# Editing a minibinder against DinB

The target is the damage-inducible protein DinB from Planctomycetota.

Target sequence: MEATRLDLGTLRHMFVYSDWGNAAVLSAAEKLGDEQLDRDVQTGPGTLRRILIHTYNGELVWLWRWRQETETRWPDESARTGVAQLREALAAVARGREEFFAGLDPARLGAEQVYRDSKGKLFRAPLGEMVVQCLVHSIHHRAQATNAIRRVGGVGPELDYMMRIRVPGS

Starting binder: VDIFDPDSSDLSVRLLRAALLLETIISKTDDPDPMEAFEDFMKSIGLDDDDYGSSGYSSFTQDDFDALFDFLDDNFGDYLFFR

Modelled complex:
């Protein structure tokens, strides 16, 4: 597998956007009741609550994988986590991710790492690709969450990478 | 850096661009077609959601991305700020 040429600074900056996007979706979901959060939206994970929990679980598991942690026990997808709890949990994973990047030798992005799935099957990929996987997973499920918010009568945030990250001209 | 280069051959760059464009499109429209296209594409390149995408990239090609971007341009060109 070929390593990406995306550098660590670019990846860290994309996580700044992703964390903002997660917070925006959670703020929209915070305005909803339990019935709306648990309504069957007939896509993927099935409900907005499950989509949000799945997003958090993915970011947590990828952080474990980047850290080469030996325990690969999977988070409980059937949890009844509330939006306030998810906000705190996602903020904690983001702090752990920033700590990981701050201590990371950038040369490791091109180096292959081994990780496992929930059944113990081995995979290998350059660390940079594993970081990209987490970003893509979060972007994908955030889009699902935005769509689900609208299906249950909420107001989804506008999510626009260029509008969010750009610096105004002088 | 290279995320905005429309000619980049880095598959991770192209994947992130596609995901970010689709997220933007989905945030601005009620049309279900972009979400369905994105999900179908993710499955075709082995990024289905098994163990949070543990299999990673599999046997996808530059042609897979060319087809996706052509679809987006043909149907949602008004939302594209880069290609």
């Amino acid at each position: 597998m070929e390593a990406t040429r995306l550098d660590l600074g670019t990846l860290r900056h994309m996580f700044v956007y992703s964390d903002w996007g997660n917070a925006a979706v959670l703020s929209a979901a915070e305005k909803l009741g339990d019935e709306q959060l648990d309504r069957d939206v007939q896509t993927g994970p099935g409900t907005l609550r499950r989509i949000l929990i799945h997003t958090y679980n993915g970011e947590l598991v990828w952080l474990w994988r980047w850290r080469q942690e030996t325990e690969t026990r999977w988070p409980d997808e059937s949890a009844r986590t509330g939006v306030a709890q998810l906000r705190e949990a996602l903020a904690a994973v983001a702090r752990g991710r920033e700590e990981f990047f701050a201590g990371l030798d950038p040369a490791r992005l091109g180096a292959e790492q081994v990780y496992r799935d929930s059944k113990g099957k081995l995979f290998r990929a350059p660390l940079g690709e594993m970081v990209v996987q987490c970003l893509v997973h979060s972007i994908h499920h955030r889009a699902q969450a935005t769509n689900a918010i609208r299906r249950v009568g909420g107001v989804g945030p506008e999510l626009d990478y260029m509008m969010r990250i750009r610096v105004p001209g002088s | 850096v290279d995320i905005f280069d429309p000619d980049s051959s880095d598959l991770s760059v192209r994947l992130l661009r596609a995901a970010l464009l689709l997220e933007t499109i989905i945030s601005k429209t009620d049309d279900p077609d972009p979400m369905e296209a994105f999900e179908d594409f993710m499955k075709s390149i082995g990024l289905d959601d098994d163990d949070y995408g543990s299999s990673g990239y599999s046997s996808f090609t530059q042609d897979d991305f060319d087809a996706l971007f052509d679809f987006l341009d043909d149907n949602f060109g008004d939302y594209l700020f880069f290609r």

All structures and binding outcomes here are computed predictions, not measurements.

## Variant 1: V13I

Val13, in the binder's first helix, rests against target Leu6. With isoleucine there, predicted binding is about the same. Ile13 meets the same leucine, so the extra carbon seems to add little. The starting design remains the incumbent, the best so far.

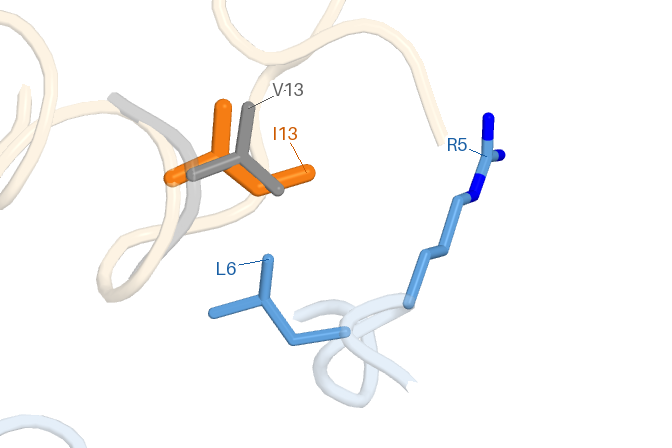
V13I beside target Arg5 and Leu6, with the old side chain gray, the new one orange and target residues blue. Only one of the repeated predictions is pictured each time, with dashes for its possible hydrogen bonds; the description keeps to bonds found in a majority of the models.

## Variant 2: D10S, L15I and I26H

Binder loop residue Asp10 hydrogen-bonds to target Thr4 and the Arg5 backbone. In the first helix, Leu15 touches target Val136, while Ile26 touches target Ala143 and bonds through its backbone to Arg150.

Predicted binding is far weaker, and the edits are dropped. Ser10 bonds only to the Thr4 backbone, Ile15 keeps Val136, and His26 adds hydrogen bonds to target Thr146 and Asn147. Binder Leu16 loses target Val132 and Leu135. That lost hydrophobic packing may outweigh the new bonds, but no single edit can be blamed.

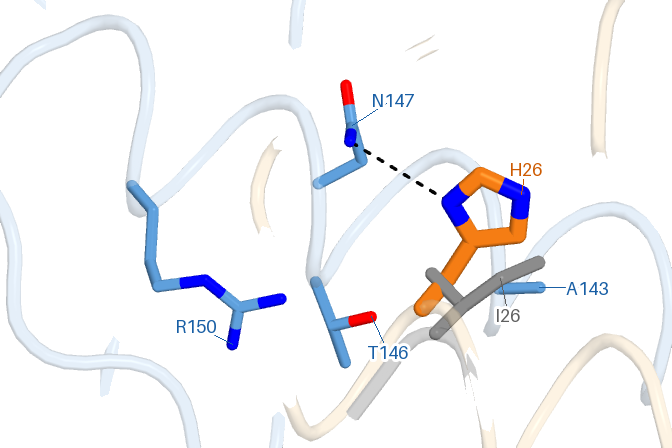
I26H with target Ala143, Thr146, Asn147 and Arg150.

## Variant 3: S27I

Late in the binder's first helix, Ser27 lies against target Glu158 and Leu159 and hydrogen-bonds to the Leu159 backbone. The edit is expected to hurt and is set aside. Ile27 has only a backbone bond to target Arg150, and binder Lys28 loses its salt bridge to target Asp160. A branched side chain without a hydroxyl probably fits poorly against this loop.

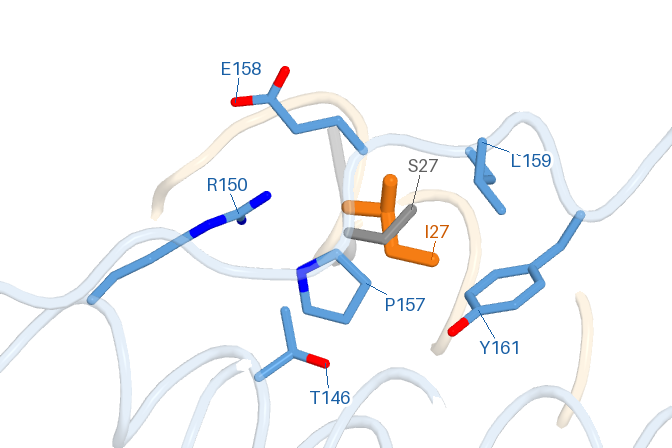
S27I near target Arg150, Glu158 and Leu159.

## Variant 4: K28I, L47Y and D51N

Binder Lys28 ends the first helix with salt bridges to target Glu158 and Asp160. In the binder's long loop, Leu47 grazes target Gln133, and Asp51 contacts target Arg65, Trp74, Asp117 and Ser118.

Together the edits are predicted to weaken binding, so the incumbent stays. Ile28 merely touches Glu158, Tyr47 finds no stable partner, and Asn51 brushes target Gln144. Losing a positive charge beside acidic residues is a plausible cost, though this variant does not isolate it.

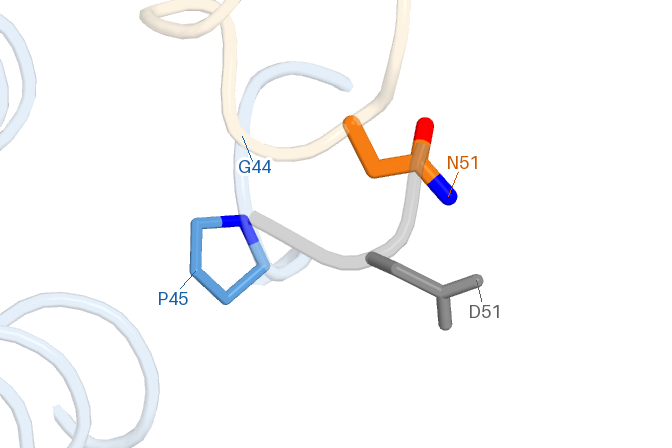
D51N near target Gly44 and Pro45, with the old binder overlaid on the new pose.

## Variant 5: Y52W

Binder loop residue Tyr52 sits among target His54, Val61, Trp74 and His137, among others, and hydrogen-bonds to Glu77. Tryptophan leaves predicted binding essentially unchanged and is not kept. Trp52 lies against target His140 instead. Since so many contacts can be exchanged at no clear cost, this loop's placement may be loosely defined.

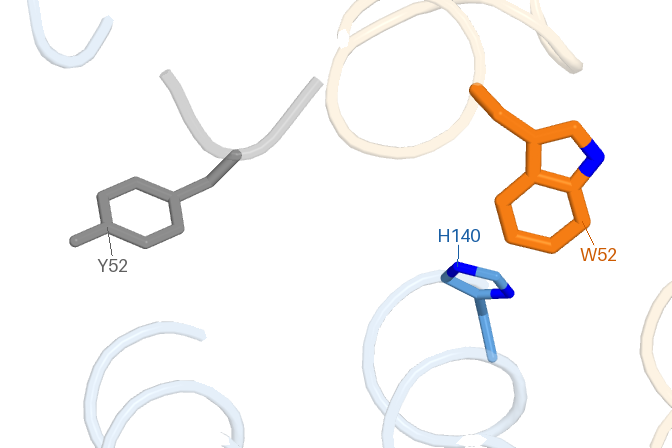
Y52W and target His140, with the old binder overlaid on the new pose.

## Variant 6: L15K

Leu15, in the binder's first helix, makes a hydrophobic contact with target Val136. With lysine, predicted binding is stronger, and this variant becomes the incumbent. Lys15 hydrogen-bonds to target Gln133, and binder Asp51 gains a bond to target His54. The position borders polar target residues, including acidic Glu129, which may suit a long, positive side chain better than leucine.

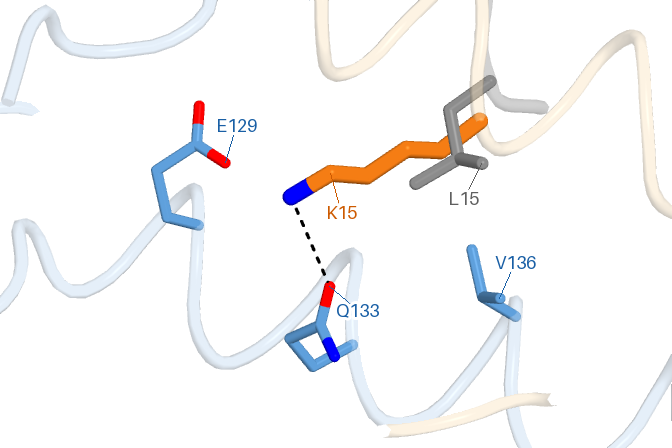
L15K with target Glu129, Gln133 and Val136.

## Variant 7: M35D

In the incumbent, Met35 of the binder's second helix lies across target Gln144 and Asn147. Aspartate is expected to hurt greatly and is rejected. Asp35 only skims target Thr43, and hydrogen bonds from binder Asp33 to target Asn147 and binder Glu39 to Thr43 disappear. Methionine's long, nonpolar side chain probably seats this helix in a way that a short, charged one cannot.

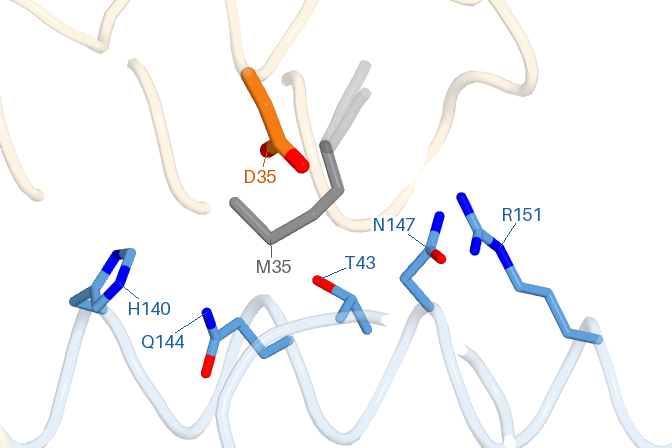
M35D near target Thr43, Gln144 and Asn147.

## Variant 8: L20M

Midway along the binder's first helix, Leu20 nestles against target Tyr17, Ile139 and Tyr161. Methionine makes no clear difference to predicted binding, so leucine stays. Met20 keeps Ile139 and Tyr161 and trades Tyr17 for target Met14. This hydrophobic patch appears to accept either shape.

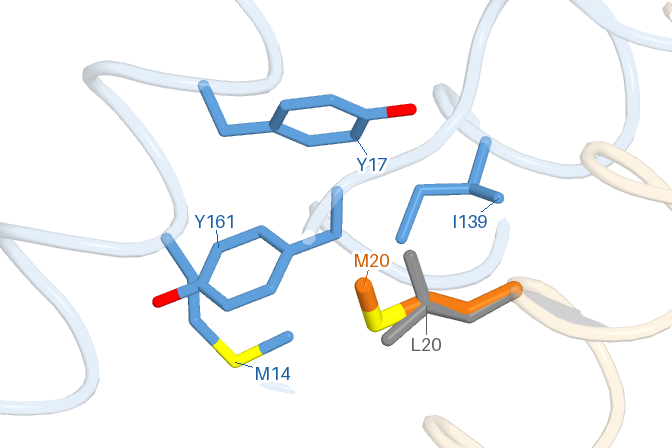
L20M among target Met14, Tyr17, Ile139 and Tyr161.

## Variant 9: E23H

Glu23, a turn further along that helix, forms a salt bridge with target Arg142, hydrogen-bonds to Tyr17 and touches Ile139, Ala143 and Leu159. Predicted binding is weaker with histidine, and the edit is discarded. His23 preserves the hydrogen bond and packing but not the salt bridge, suggesting that the negative charge matters. Binder Ser27 also loses its packing against the target loop.

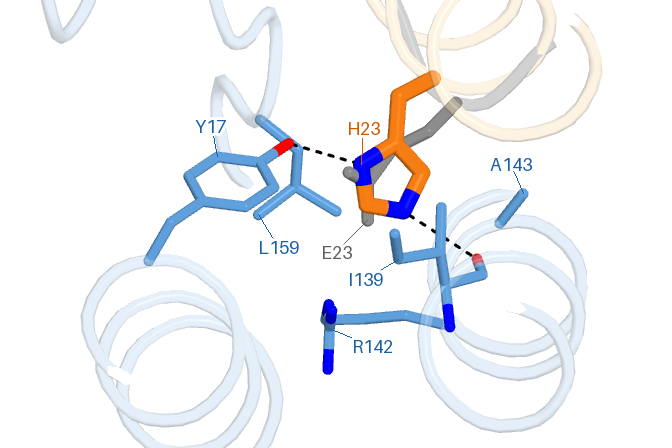
E23H with target Tyr17, Ile139, Arg142, Ala143 and Leu159.

## Variant 10: T24L

Thr24, also in the binder's first helix, touches target Asp160. Leucine is predicted to weaken binding and is not adopted. Leu24 still touches Asp160, but binder Lys28 loses its salt bridge to that residue. A bulkier nonpolar group may disturb the charge pairing next door.

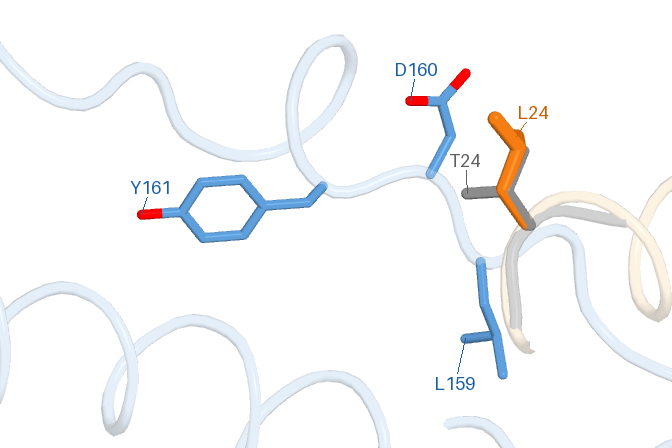
T24L beside target Leu159, Asp160 and Tyr161.

## Variant 11: Y57V

Binder loop residue Tyr57 leans on target Val136 in the incumbent. This edit is expected to hurt, so tyrosine stays. The pose shifts, placing Val57 against target Trp62, Tyr115, Glu129 and Gln133, while binder Asp33 loses its bonds to target Asn147 and Arg151. The cost may lie in that rearrangement more than in valine's own contacts.

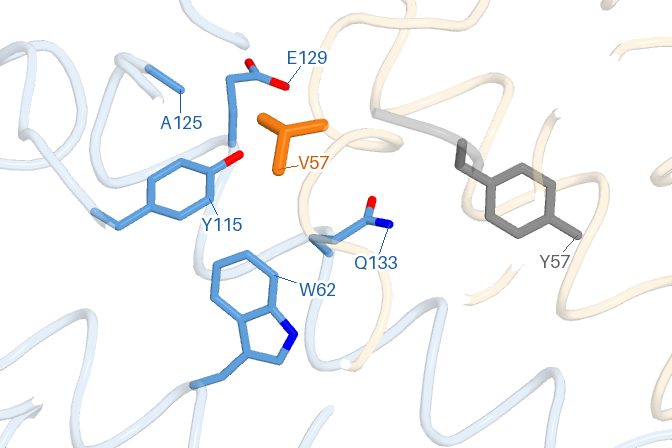
Y57V near target Trp62, Tyr115, Glu129 and Gln133, with the old binder overlaid on the new pose.

## Variant 12: M35S, F38L and D51N

In the binder's second helix, Met35 covers target Gln144 and Asn147, and Phe38 touches target His140. Binder loop residue Asp51 hydrogen-bonds to target His54.

The combination is predicted to weaken binding sharply and is abandoned. None of the new side chains holds a lasting target contact. Binder Asp33 and Glu39 lose the same hydrogen bonds as with M35D, making the shortening of Met35 a likely contributor, although the other edits may share the cost.

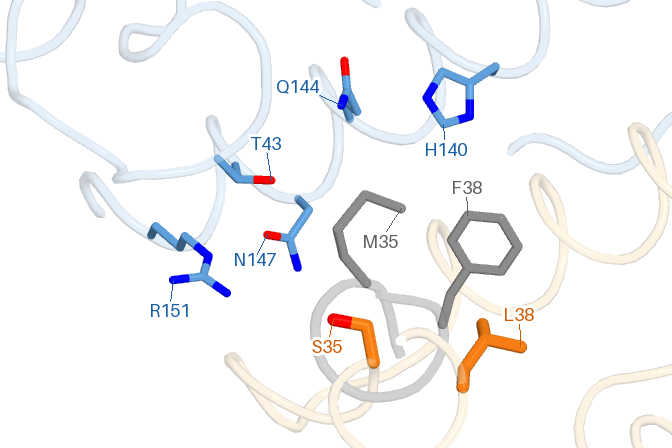
M35S and F38L near target His140, Gln144 and Asn147.

## Variant 13: S12G

Early in the binder's first helix, Ser12 hydrogen-bonds to target Glu129 and touches Val132. Predicted binding holds level with glycine, and the incumbent is unchanged. Gly12 makes only glancing contacts, while binder Lys15 gains a salt bridge to Glu129. Either the serine contributes little or the lysine compensates.

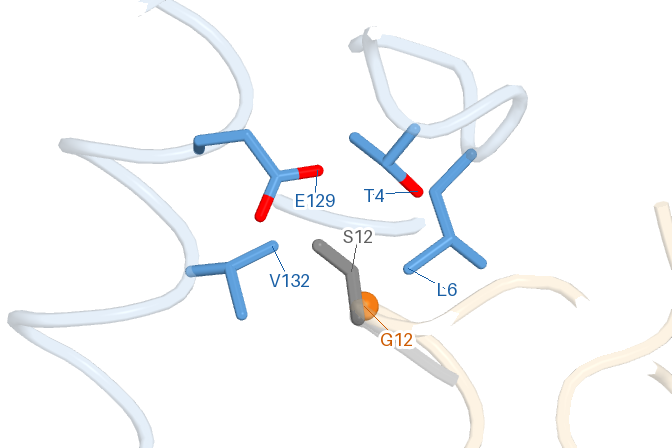
S12G with target Thr4, Leu6, Glu129 and Val132.

## Variant 14: S8D, I26V and F82Y

Ser8, in the binder's opening loop, has no regular target partner. Ile26 in the first helix touches target Ala143, Thr146 and Asn147, and Phe82 in the binder's tail touches target Met162.

The set is expected to help and becomes the new incumbent. Asp8 forms a salt bridge with target Arg5, Val26 retains isoleucine's contacts, and Tyr82 keeps Met162 while hydrogen-bonding to target Asp160. Adding polar bonds while preserving packing could explain the gain, but the credit cannot be divided.

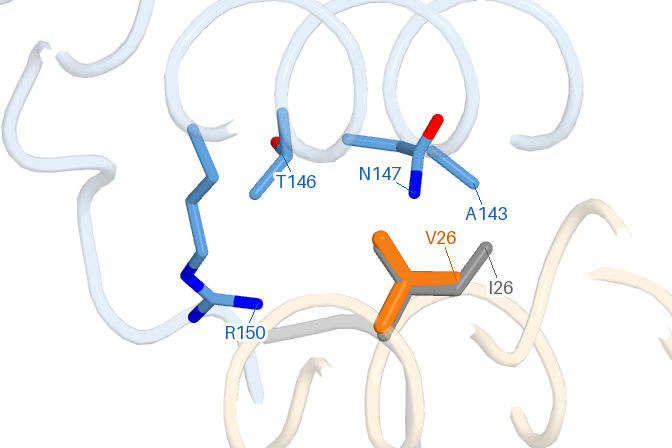
I26V with target Ala143, Thr146, Asn147 and Arg150.

## Variant 15: D8Q

Binder loop residue Asp8 now pairs with target Arg5. Glutamine leaves predicted binding much as it was and is not carried forward. Gln8 only brushes Arg5, while binder Asp10 regains a hydrogen bond to that residue's backbone. The salt bridge therefore seems dispensable, and is unlikely to explain the previous gain alone.

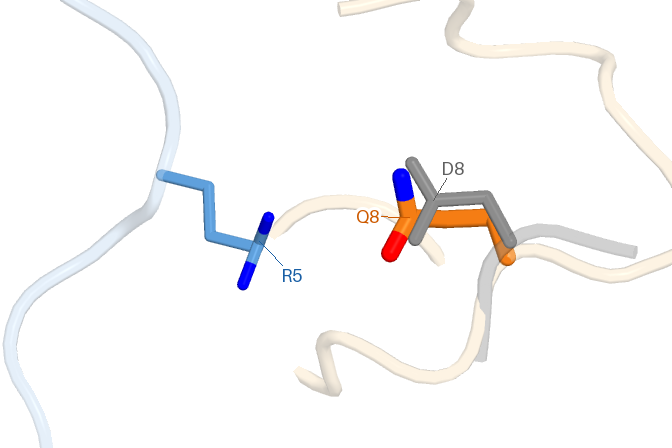
D8Q beside target Arg5.

## Variant 16: F38L

Phe38, in the binder's second helix, rests on target His140. Leucine is expected neither to help nor to hurt, and the incumbent stands. Leu38 has no persistent target contact, so the ring appears optional. Although the background differs, this points toward M35S or D51N as the trouble in variant 12.

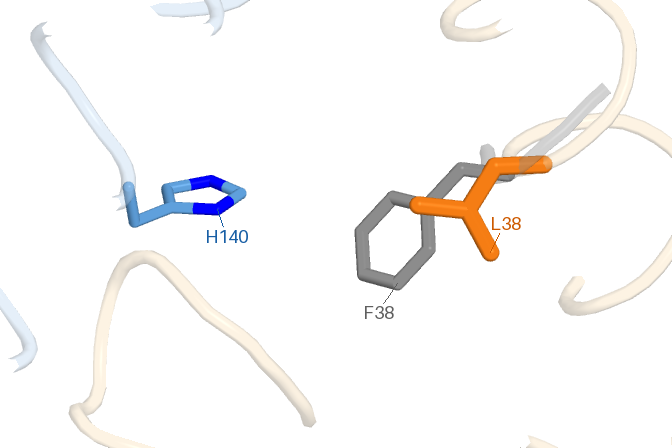
F38L beside target His140.

## The final design

The best design is variant 14, carrying S8D, L15K, I26V and F82Y. Its predicted binding is much stronger than the starting design's, and its interface is modelled with confidence.

Final binder: VDIFDPDDSDLSVRKLRAALLLETIVSKTDDPDPMEAFEDFMKSIGLDDDDYGSSGYSSFTQDDFDALFDFLDDNFGDYLFYR

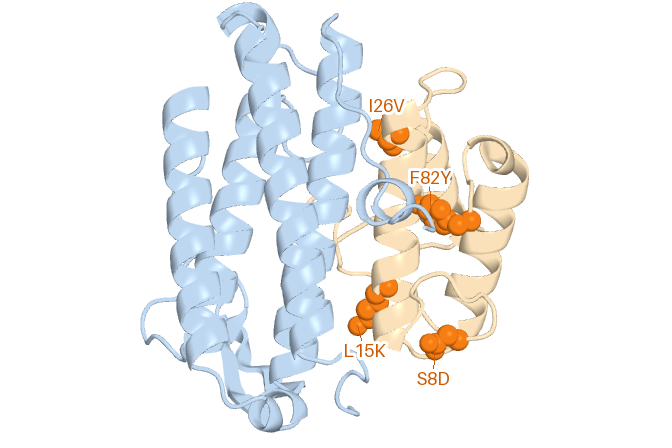
The final complex, with the target pale blue, the binder pale orange and side chains that differ from the start as orange spheres.

## What this target wants

The predictions favor a first helix that lays hydrophobic side chains, notably Leu16, Ala19 and Leu20, on the surface formed by target Met14, Tyr17, Val132, Leu135, Val136, Ile139 and Tyr161. Conservative swaps are tolerated at binder positions 13 and 20. Lysine is preferred to leucine at binder position 15, though its bond to target Gln133 does not persist in the final model.

Further along, the models favor an acid at binder position 23 facing target Arg142, and small polar residues at 24 and 27 against the target's Glu158–Asp160 loop. Binder Lys28 complements that loop's charge, though it was never edited alone. Binder position 35 appears to need a long nonpolar side chain over target Gln144 and Asn147. The final design also has valine at 26 and tyrosine at 82, whose separate effects are unknown.

The predictions argue against bulky hydrophobic residues at binder positions 24 and 27, histidine at 23, short polar residues at 35 and valine in place of Tyr57. Binder positions 8, 12, 38 and 52 look more forgiving.